# Substitutions in a minibinder against coatomer subunit epsilon

The surface this binder covers lies mostly on the C-terminal helices of coatomer subunit epsilon from Strongyloidoidea. It mixes aromatic and aliphatic side chains with polar and charged ones, and the 78-residue binder lays two helices and their connecting loop across it. All structures and binding outcomes here are computational predictions, and none comes from an experiment.

Target sequence: MSVDNLFNVKNAYFLGNYQQCIQAAEKVTCKTNDEEEEKSSFVYRSFIAQNKHSLVLSEISPDTDVISLKCLRRLAEYYSNKNERSNIVTEIDSDVKTGDASNEHFCLLTALIYINESDFENALRLLNNCTSLEGQATMIQVFLKIDRVDLAMKKLKEMQEIDEDATITQLASAWVNTALGKDKLKDAFYTYQELIDKYGGTVSLLVSQASCLIQQEKYEEAEKLLIDAQQKDADNAEVCINLYVVNSYLGKSAESQGRLINQLKHFHPDHPWTIGYCSKVEFFEKLTAESRA

Starting binder: NEKLRELVKRKRKTVKILEKWLDDMDDMVDKGEFKEFDTYTPQGKVQAKVFIKTLRGMLKDFKEELKRDEEELAELES

Here is the predicted structure of the unmutated complex.
């Protein structure tokens, strides 16, 4: 039986419990430099997930020679400074041609930038150099984004052969089963339920399980989970979007739907769903208004 | 009234344009080509279909508006 000193840190991170990830990391005394580097990576990624980009930028020196810290700082700058994104992409395009591409931290963290840029070819090239379960799970996410569920299934089998019981393997299994749909939606639902029973209902787990229910047309059950998630993170974009979907099928009032749209416009104006919604409604209203003139 | 006749003509054209626009959007969602909503994923498809349903409801309201104008025109020309 292997003992992972960072099990609680990784688990909290993978389940989207970022404050718990940071708190668990404070309690761990690392035995090696590699272990300390890995712990720091999860802590800094948790700060980035909380939108605490300035904290990451202040704590990591721009002059660091540690590849993982350099990549973490770059990732924080990428998310927080949209004007620098093209420069950052140029930098990583150059860096992938160096010895940095043999470093697993570099490959994983740099692939995240390529994924956000929708450059899935370059992302997969880097992720192919990752041996970790997290790297393989990230490959699965990319395969699902490019509608290659067949490749996602093959990668999932590899992960299961390594560690079927790992939290990240369980999550990846649920992602693939959700994408397969139909009779596999029940399998995904039960996987999320087991994780919720073990670790508590994070916003991420509740939304994921609600998505399984929505696809099964179980809208009342999905609503219950989404209201629970809303109580934990009232302005979460995915919660608002999924409640809008559920409310449509449940026949909720125009007032209720309007409140969700206003929340998305106010708190998430740059979210692709918000942009798409506003753009299409504006086009419709422009055309009908022009016909009346 | 010539103004009402032209209004009805413009609204009929707009309904036709919007019907095609919505039908094309449904087709793009089914094919996973409606990128604004990540329609390559099952979640994205569901979200896009609900959004299209909202737009079709708006079109239904606009068609009722047109129908009232058509009835007014028919009364004036009879």
């Amino acid at each position: 039986m292997s003992v992972d000193n960072l099990f609680n840190v990784k688990n909290a991170y993978f389940l989207g419990n970022y404050q718990q990830c940071i708190q668990a990391a404070e309690k761990v005394t690392c035995k090696t430099n590699d272990e300390e580097e890995e712990k720091s990576s999860f802590v800094y990624r948790s700060f980035i997930a909380q939108n605490k980009h300035s904290l990451v930028l202040s704590e990591i020196s721009p002059d660091t020679d540690v590849i993982s810290l350099k990549c973490l700082r770059r990732l924080a700058e990428y998310y927080s400074n949209k004007n620098e994104r093209s420069n950052i992409v140029t930098e990583i395009d150059s860096d992938v041609k160096t010895g940095d591409a043999s470093n697993e931290h570099f490959c994983l963290l740099t692939a995240l930038i390529y994924i956000n840029e929708s450059d899935f070819e370059n992302a997969l090239r880097l992720l192919n150099n990752c041996t970790s379960l997290e790297g393989q799970a990230t490959m699965i996410q990319v395969f699902l984004k490019i509608d290659r569920v067949d490749l996602a299934m093959k990668k999932l089998k590899e992960m299961q052969e390594i560690d079927e019981d790992a939290t990240i393997t369980q999550l990846a299994s649920a992602w693939v089963n959700t994408a397969l749909g139909k009779d596999k939606l029940k399998d995904a639902f039960y996987t999320y339920q087991e994780l919720i029973d073990k670790y508590g209902g994070t916003v991420s787990l509740l939304v994921s399980q609600a998505s399984c229910l929505i696809q099964q047309e179980k809208y009342e059950e999905a609503e219950k989970l989404l209201i629970d998630a809303q109580q934990k993170d009232a302005d979460n974009a995915e919660v608002c979007i999924n409640l809008y979907v559920v409310n449509s099928y449940l026949g909720k009032s125009a007032e209720s739907q309007g409140r969700l749209i206003n929340q998305l416009k106010h708190f998430h104006p740059d979210h692709p769903w918000t942009i798409g919604y506003c753009s299409k409604v504006e086009f419709f209203e422009k055309l009908t208004a022009e016909s009346r003139a | 009234n010539e103004k009402l006749r032209e209004l009805v003509k413009r609204k009929r054209k707009t309904v036709k344009i919007l019907e095609k626009w919505l039908d094309d959007m449904d087709d793009m969602v089914d094919k996973g080509e409606f990128k604004e909503f990540d329609t390559y994923t099952p979640q994205g498809k569901v979200q896009a279909k609900v959004f299209i349903k909202t737009l079709r409801g708006m079109l239904k309201d606009f068609k009722e508006e047109l129908k009232r104008d058509e009835e007014e025109l028919a009364e004036l020309e009879s």

Residues numbered up to 78 below are the binder's, and all higher numbers are the target's. Each variant is built on and compared with the template, meaning the best design so far, which at first is the starting binder.

## The target's C-terminus and the binder's loop

Incorporating R to F at position 10, K to Q at position 53 and F to E at position 62 is predicted to reduce affinity. On helix 1, R10 hydrogen bonds to the backbone of target S291 and A293, whereas F10 can only rest against E290 and S291. On helix 2, position 53 stays marginal, and E62 forms a salt bridge with target R292 while touching F284 and T288. Binder I17 also slips off L287. The new ion pair apparently fails to cover the losses, though no single substitution can be blamed. The template stays.

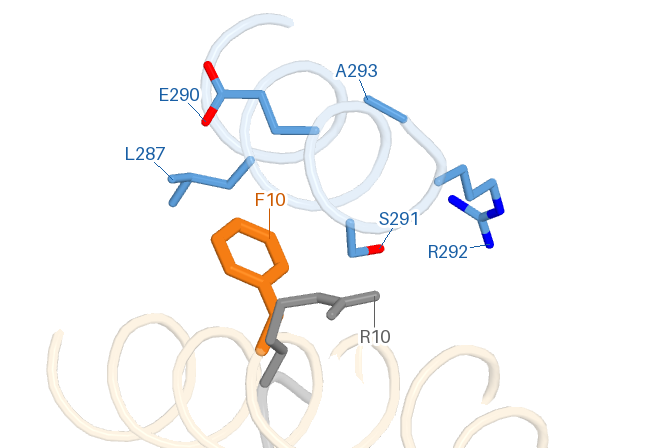
R to F at position 10 near target E290, S291 and A293, with the old side chain gray, the new one orange and target residues blue. In every panel, a dashed line is a polar contact in that particular model; only those that persist from model to model count as bonds in the text.

Introduced into the binder, Y to N at position 40 gives an improved predicted affinity. The loop tyrosine simply leans on target D147. Asparagine keeps that contact and adds a hydrogen bond to the backbone of K145, so a short amide probably suits this polar spot better than a large ring. N40 joins the template.

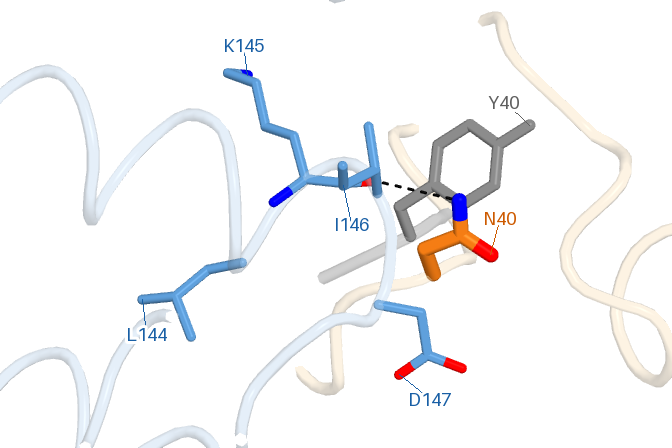
Y to N at position 40 beside target K145 and D147.

## Helix 2 and the surface around target I214

With V to I at position 46, the variant's modelled grip on the target is tighter than before. Valine on helix 2 only grazes target I214, V245 and Y249. Isoleucine, one carbon larger, settles against I214 and Q215, and binder E36 picks up a contact with G276. The likely benefit is better filling of a gap with the same branched, nonpolar chemistry. I46 is carried forward.

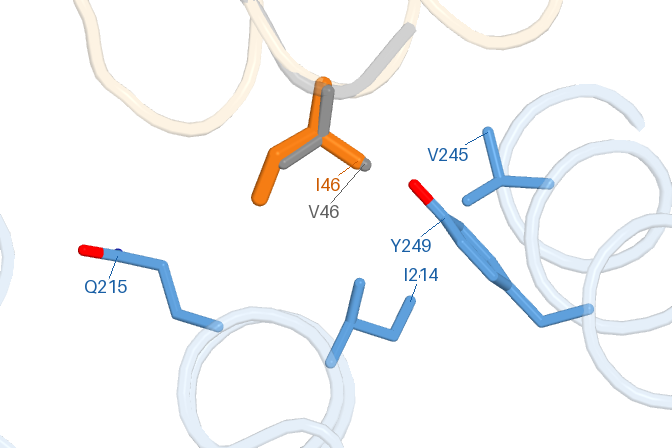
V to I at position 46 with target I214, Q215, V245 and Y249.

It seems that M to E at position 25, Q to Y at position 43 and T to M at position 54, placed together in the template, are unfavorable to predicted binding. On helix 1, E25 turns a packing contact with target K280 into a salt bridge. On helix 2, Y43 gives up the hydrogen bond to S211, makes one to N242 and spreads over S211, I214 and Q215, while M54 trades the hydrogen bond to Y244 for contact with Y277.

Elsewhere, binder F51 and L55 gain contacts, but D38 loses its salt bridge to K145, P42 leaves Q215 and Q47 leaves I241. The larger side chains may shift how the helix sits, although their effects cannot be separated. None is kept.

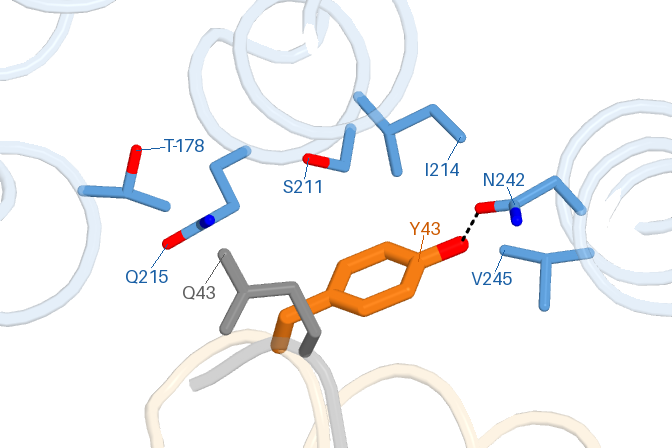
Q to Y at position 43 among target S211, I214, Q215 and N242.

## Around target S291 and R292

F to L at position 62 is worth a look, because it doesn't move predicted binding. Phenylalanine lies against target T288 and R292, leucine hardly reaches either, and binder T14 also loses touch with T288. That packing appears to contribute little. The template keeps F62.

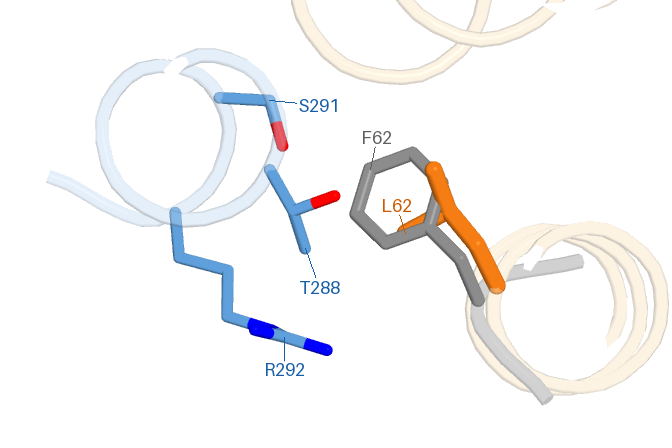
F to L at position 62 facing target T288 and R292.

Incorporating R to D at position 10 is not expected to alter affinity. Aspartate still touches target S291 but lacks arginine's hydrogen bonds to the backbone of S291 and A293. Bonds to the very end of a chain may be worth little, since termini tend to be mobile and well hydrated. R10 remains.

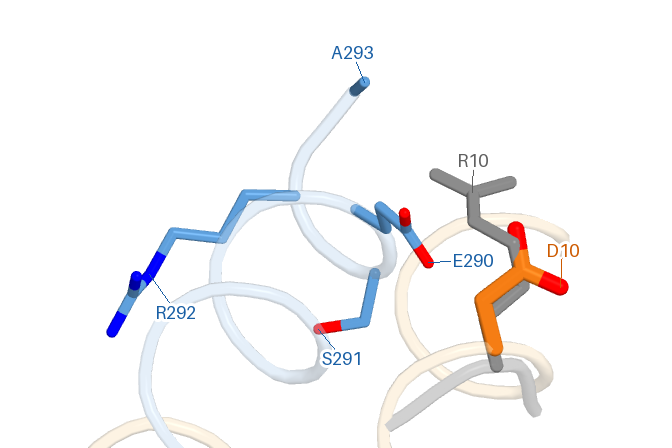
R to D at position 10 near target S291 and A293.

Introduced into helix 1, K to S at position 11 leaves computed affinity conserved. Lysine puts a positive charge close to target R292. Serine removes it and only brushes S291 and R292, while binder D69 gains a salt bridge to R292. That sounds helpful, so the contacts alone don't explain the flat result. The substitution is not adopted.

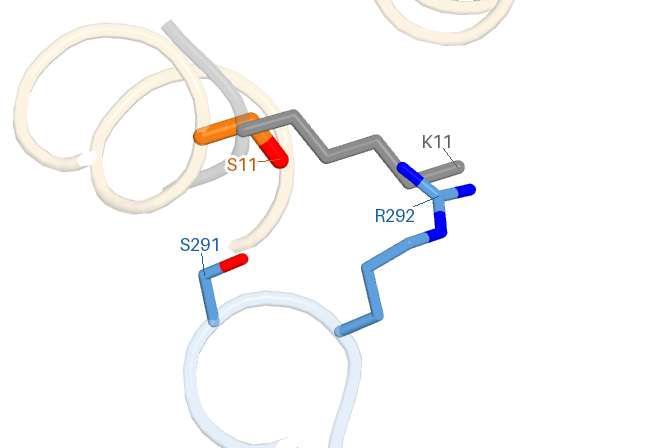
K to S at position 11 beside target S291 and R292.

With F to Q at position 62, the predicted grip is no tighter or looser than before. Glutamine keeps the contact with target T288, reaches F284, and hydrogen bonds to R292 where the ring only packs. This position seems able to take a polar side chain about as well as a nonpolar one. The template is unchanged.

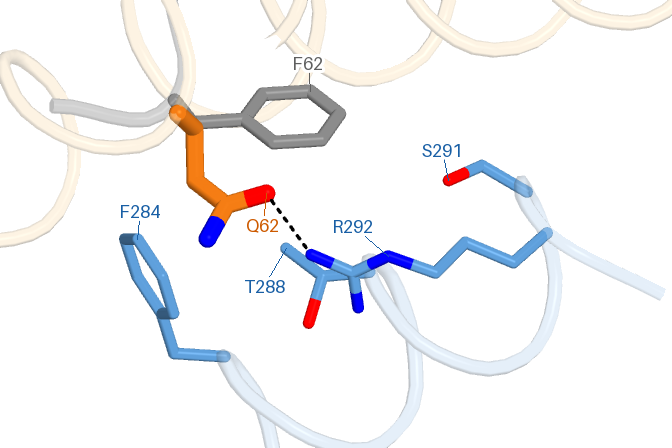
F to Q at position 62 with target F284, T288 and R292.

## Along the target's last helix

It seems that M to L at position 25 is inconsequential for modelled binding. Methionine lies along target K280, which the shorter leucine scarcely meets, and the hydrogen bond from binder Q43 to S211 also disappears. Neither contact looks essential. M25 stays.

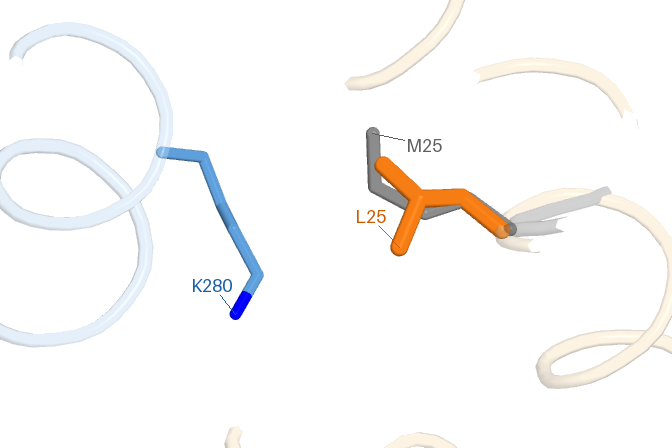
M to L at position 25 next to target K280.

Combining R to I at position 10, I to V at position 17 and Q to S at position 43 is worth a look, because predicted binding holds steady. I10 touches target S291 without the backbone hydrogen bonds, V17 skims L287 just as isoleucine does, and S43 loses the hydrogen bond to S211. On helix 1, L7 leaves R292 and T14 leaves S291, while K11 moves away from the charge of R292 and onto S291. These changes may be minor or may cancel, and none is carried forward.

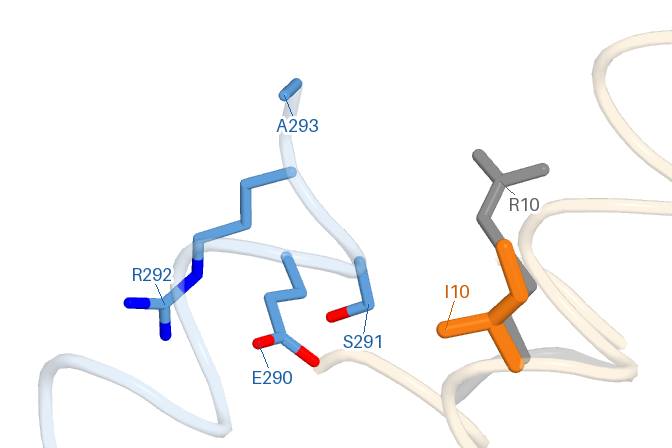
R to I at position 10 near target S291, R292 and A293.

Incorporating L to M at position 59 is predicted to leave affinity where it is. Both side chains reach from helix 2 to the ring of target F284, so either medium-sized nonpolar residue appears to serve. The template retains L59.

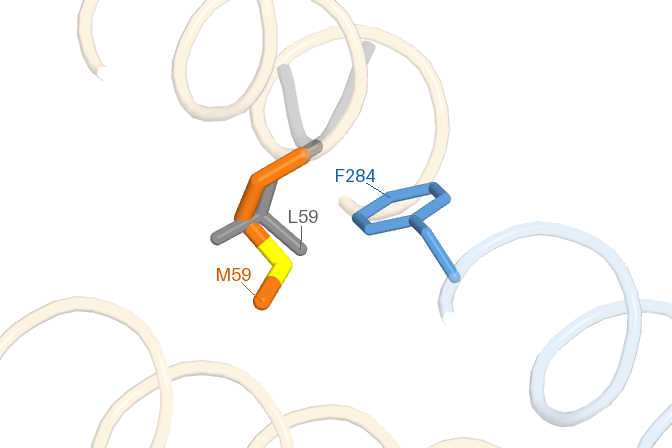
L to M at position 59 against target F284.

Introduced together, W to E at position 21, P to H at position 42 and F to W at position 62 give a predicted affinity that is severely compromised. W21 on helix 1 spans target K280, F283 and F284. Glutamate forms a salt bridge with K280 and still touches F283, but lets go of F284. On helix 2, H42 keeps proline's contact with Q215 and loses A179, while W62 meets T288 and R292 as phenylalanine does.

Packing rearranges too: binder L22 and L55 gain contact with F284, L59 loses it, and T14 leaves S291. Replacing a broad ring with a charge beside two phenylalanines is the most plausible cause of the drop, but this variant doesn't isolate it. All three substitutions are discarded.

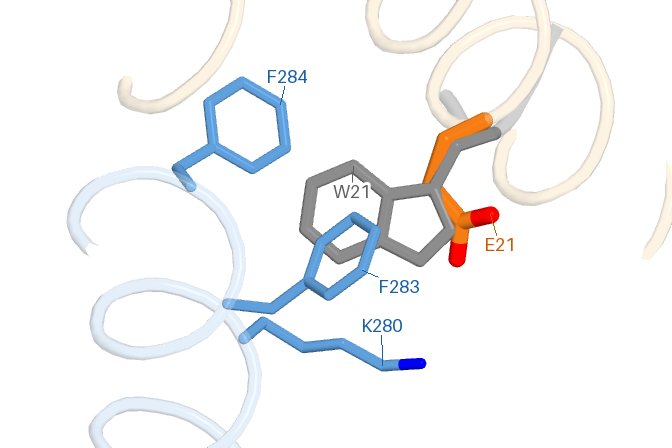
W to E at position 21 with target K280, F283 and F284.

With I to W at position 17, the computed grip is about the same as before. Isoleucine on helix 1 is barely within reach of target L287, whereas tryptophan covers both F283 and L287. Binder M25 meanwhile comes off K280. Extra contact here apparently brings no net benefit, and I17 stays.

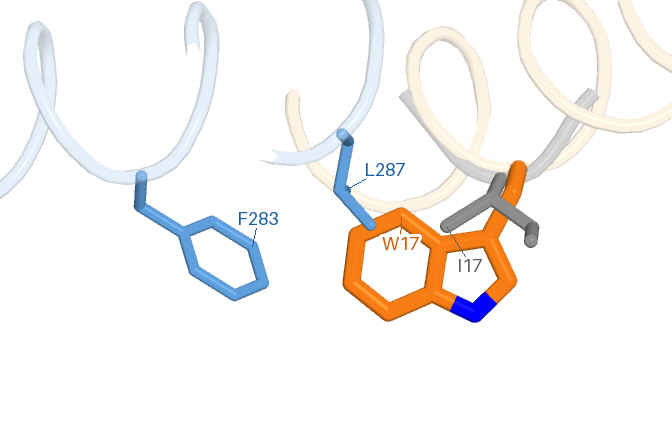
I to W at position 17 beside target F283 and L287.

It seems that R to Q at position 10, placed in the template, makes no real difference to predicted binding. Glutamine touches target S291 and drops the backbone hydrogen bonds, as aspartate and isoleucine do. Losing those bonds is therefore unlikely to explain by itself the poorer variant containing F10. R10 is retained.

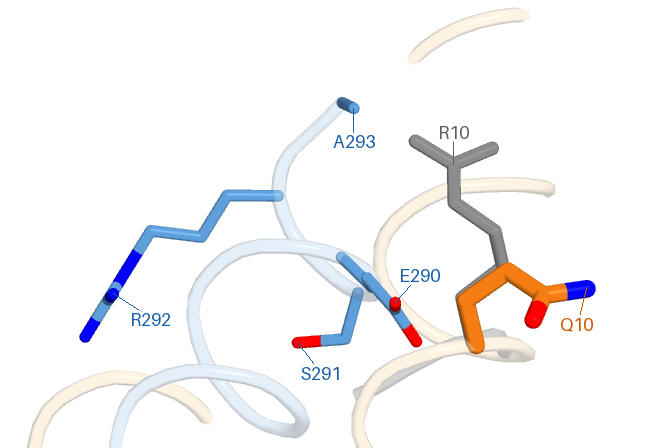
R to Q at position 10 near target S291 and A293.

## The patch around target Y277, and the binder's periphery

The set of F to L at position 34, Q to M at position 43 and F to V at position 51 is worth a look, because it improves predicted binding. In the loop, L34 largely withdraws from target K280. M43 exchanges the hydrogen bond to S211 for packing against S211 and I214. In the middle of helix 2, F51 contacts Y277 and K280, while the smaller V51 sits on W273 and Y277.

Binder Q47 gains a hydrogen bond to N242 and a backbone hydrogen bond with W273, and F37 gains contact with G276. Packing is lost between R10 and S291, E36 and G276, and P42 and Q215. Less bulk may let helix 2 seat better, but the credit belongs to the set. All three enter the template.

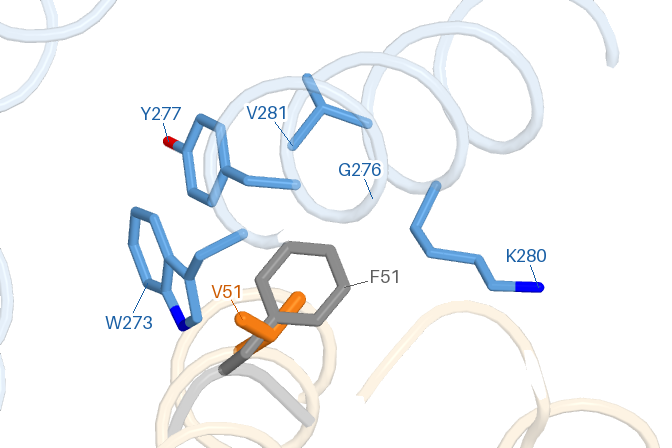
F to V at position 51 among target W273, Y277 and K280.

Incorporating V to I at position 8 is expected to have no appreciable effect on affinity. Neither residue at this helix 1 position makes lasting contact with the target, which fits the result. V8 stays.

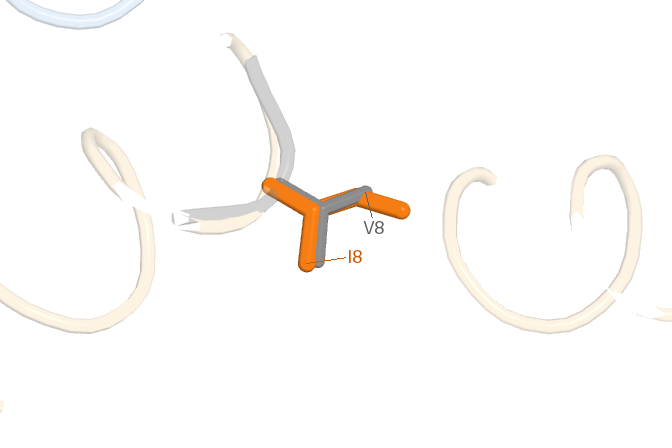
V to I at position 8, with no target residue near enough to draw.

Introduced into the binder, E to L at position 36, V to I at position 50 and T to F at position 54 give a modelled affinity that is conserved. In the loop, L36 swaps the salt bridge with target K280 for contact with P272 and I275. On helix 2, I50 adds S248 and Y249 to valine's contacts with Y244 and V245, and F54 replaces the hydrogen bond to Y244 with packing against Y277 and V281. New nonpolar contact may roughly offset the lost polar bonds. The template is unchanged.

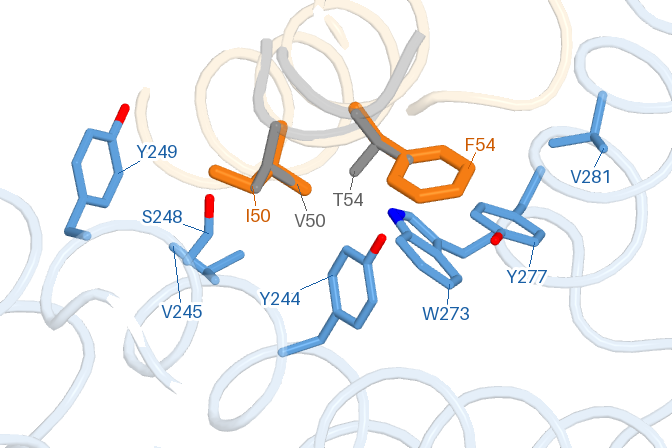
V to I at position 50 and T to F at position 54 with target Y244, V245, Y249, Y277 and V281.

## The whole interface

The best design overall carries F to L at position 34, Y to N at position 40, Q to M at position 43, V to I at position 46 and F to V at position 51. Its predicted binding is far better than the starting binder's, and its interface is modelled with confidence.

Final binder: NEKLRELVKRKRKTVKILEKWLDDMDDMVDKGELKEFDTNTPMGKIQAKVVIKTLRGMLKDFKEELKRDEEELAELES

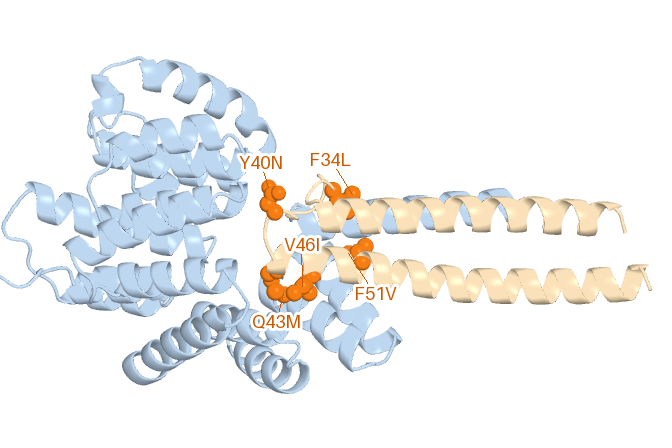
The final complex, with the target pale blue, the binder pale orange and side chains that differ from the start as orange spheres.

The predictions favor a close fit along the binder's loop and the first half of helix 2. That means a small amide at position 40 for the backbone of target K145, and isoleucine at 46 against I214 and Q215. They also favor the nonpolar L34, M43 and V51 as a group, with Q47 hydrogen bonding to N242 and W273. Over target F283, F284 and L287, the best design keeps a hydrophobic face of L18, W21, L55, M58 and L59. Position 21 probably needs its large ring, while 59 also accepts methionine.

Binder positions 10, 11 and 62, facing the target's C-terminus, tolerate every single substitution tried without a predicted gain. The combinations to avoid are F10 with Q53 and E62, E25 with Y43 and M54, and above all E21 with H42 and W62. Each replaces a hydrophobic contact residue with glutamate, among other changes, and each is predicted to bind worse despite a new salt bridge.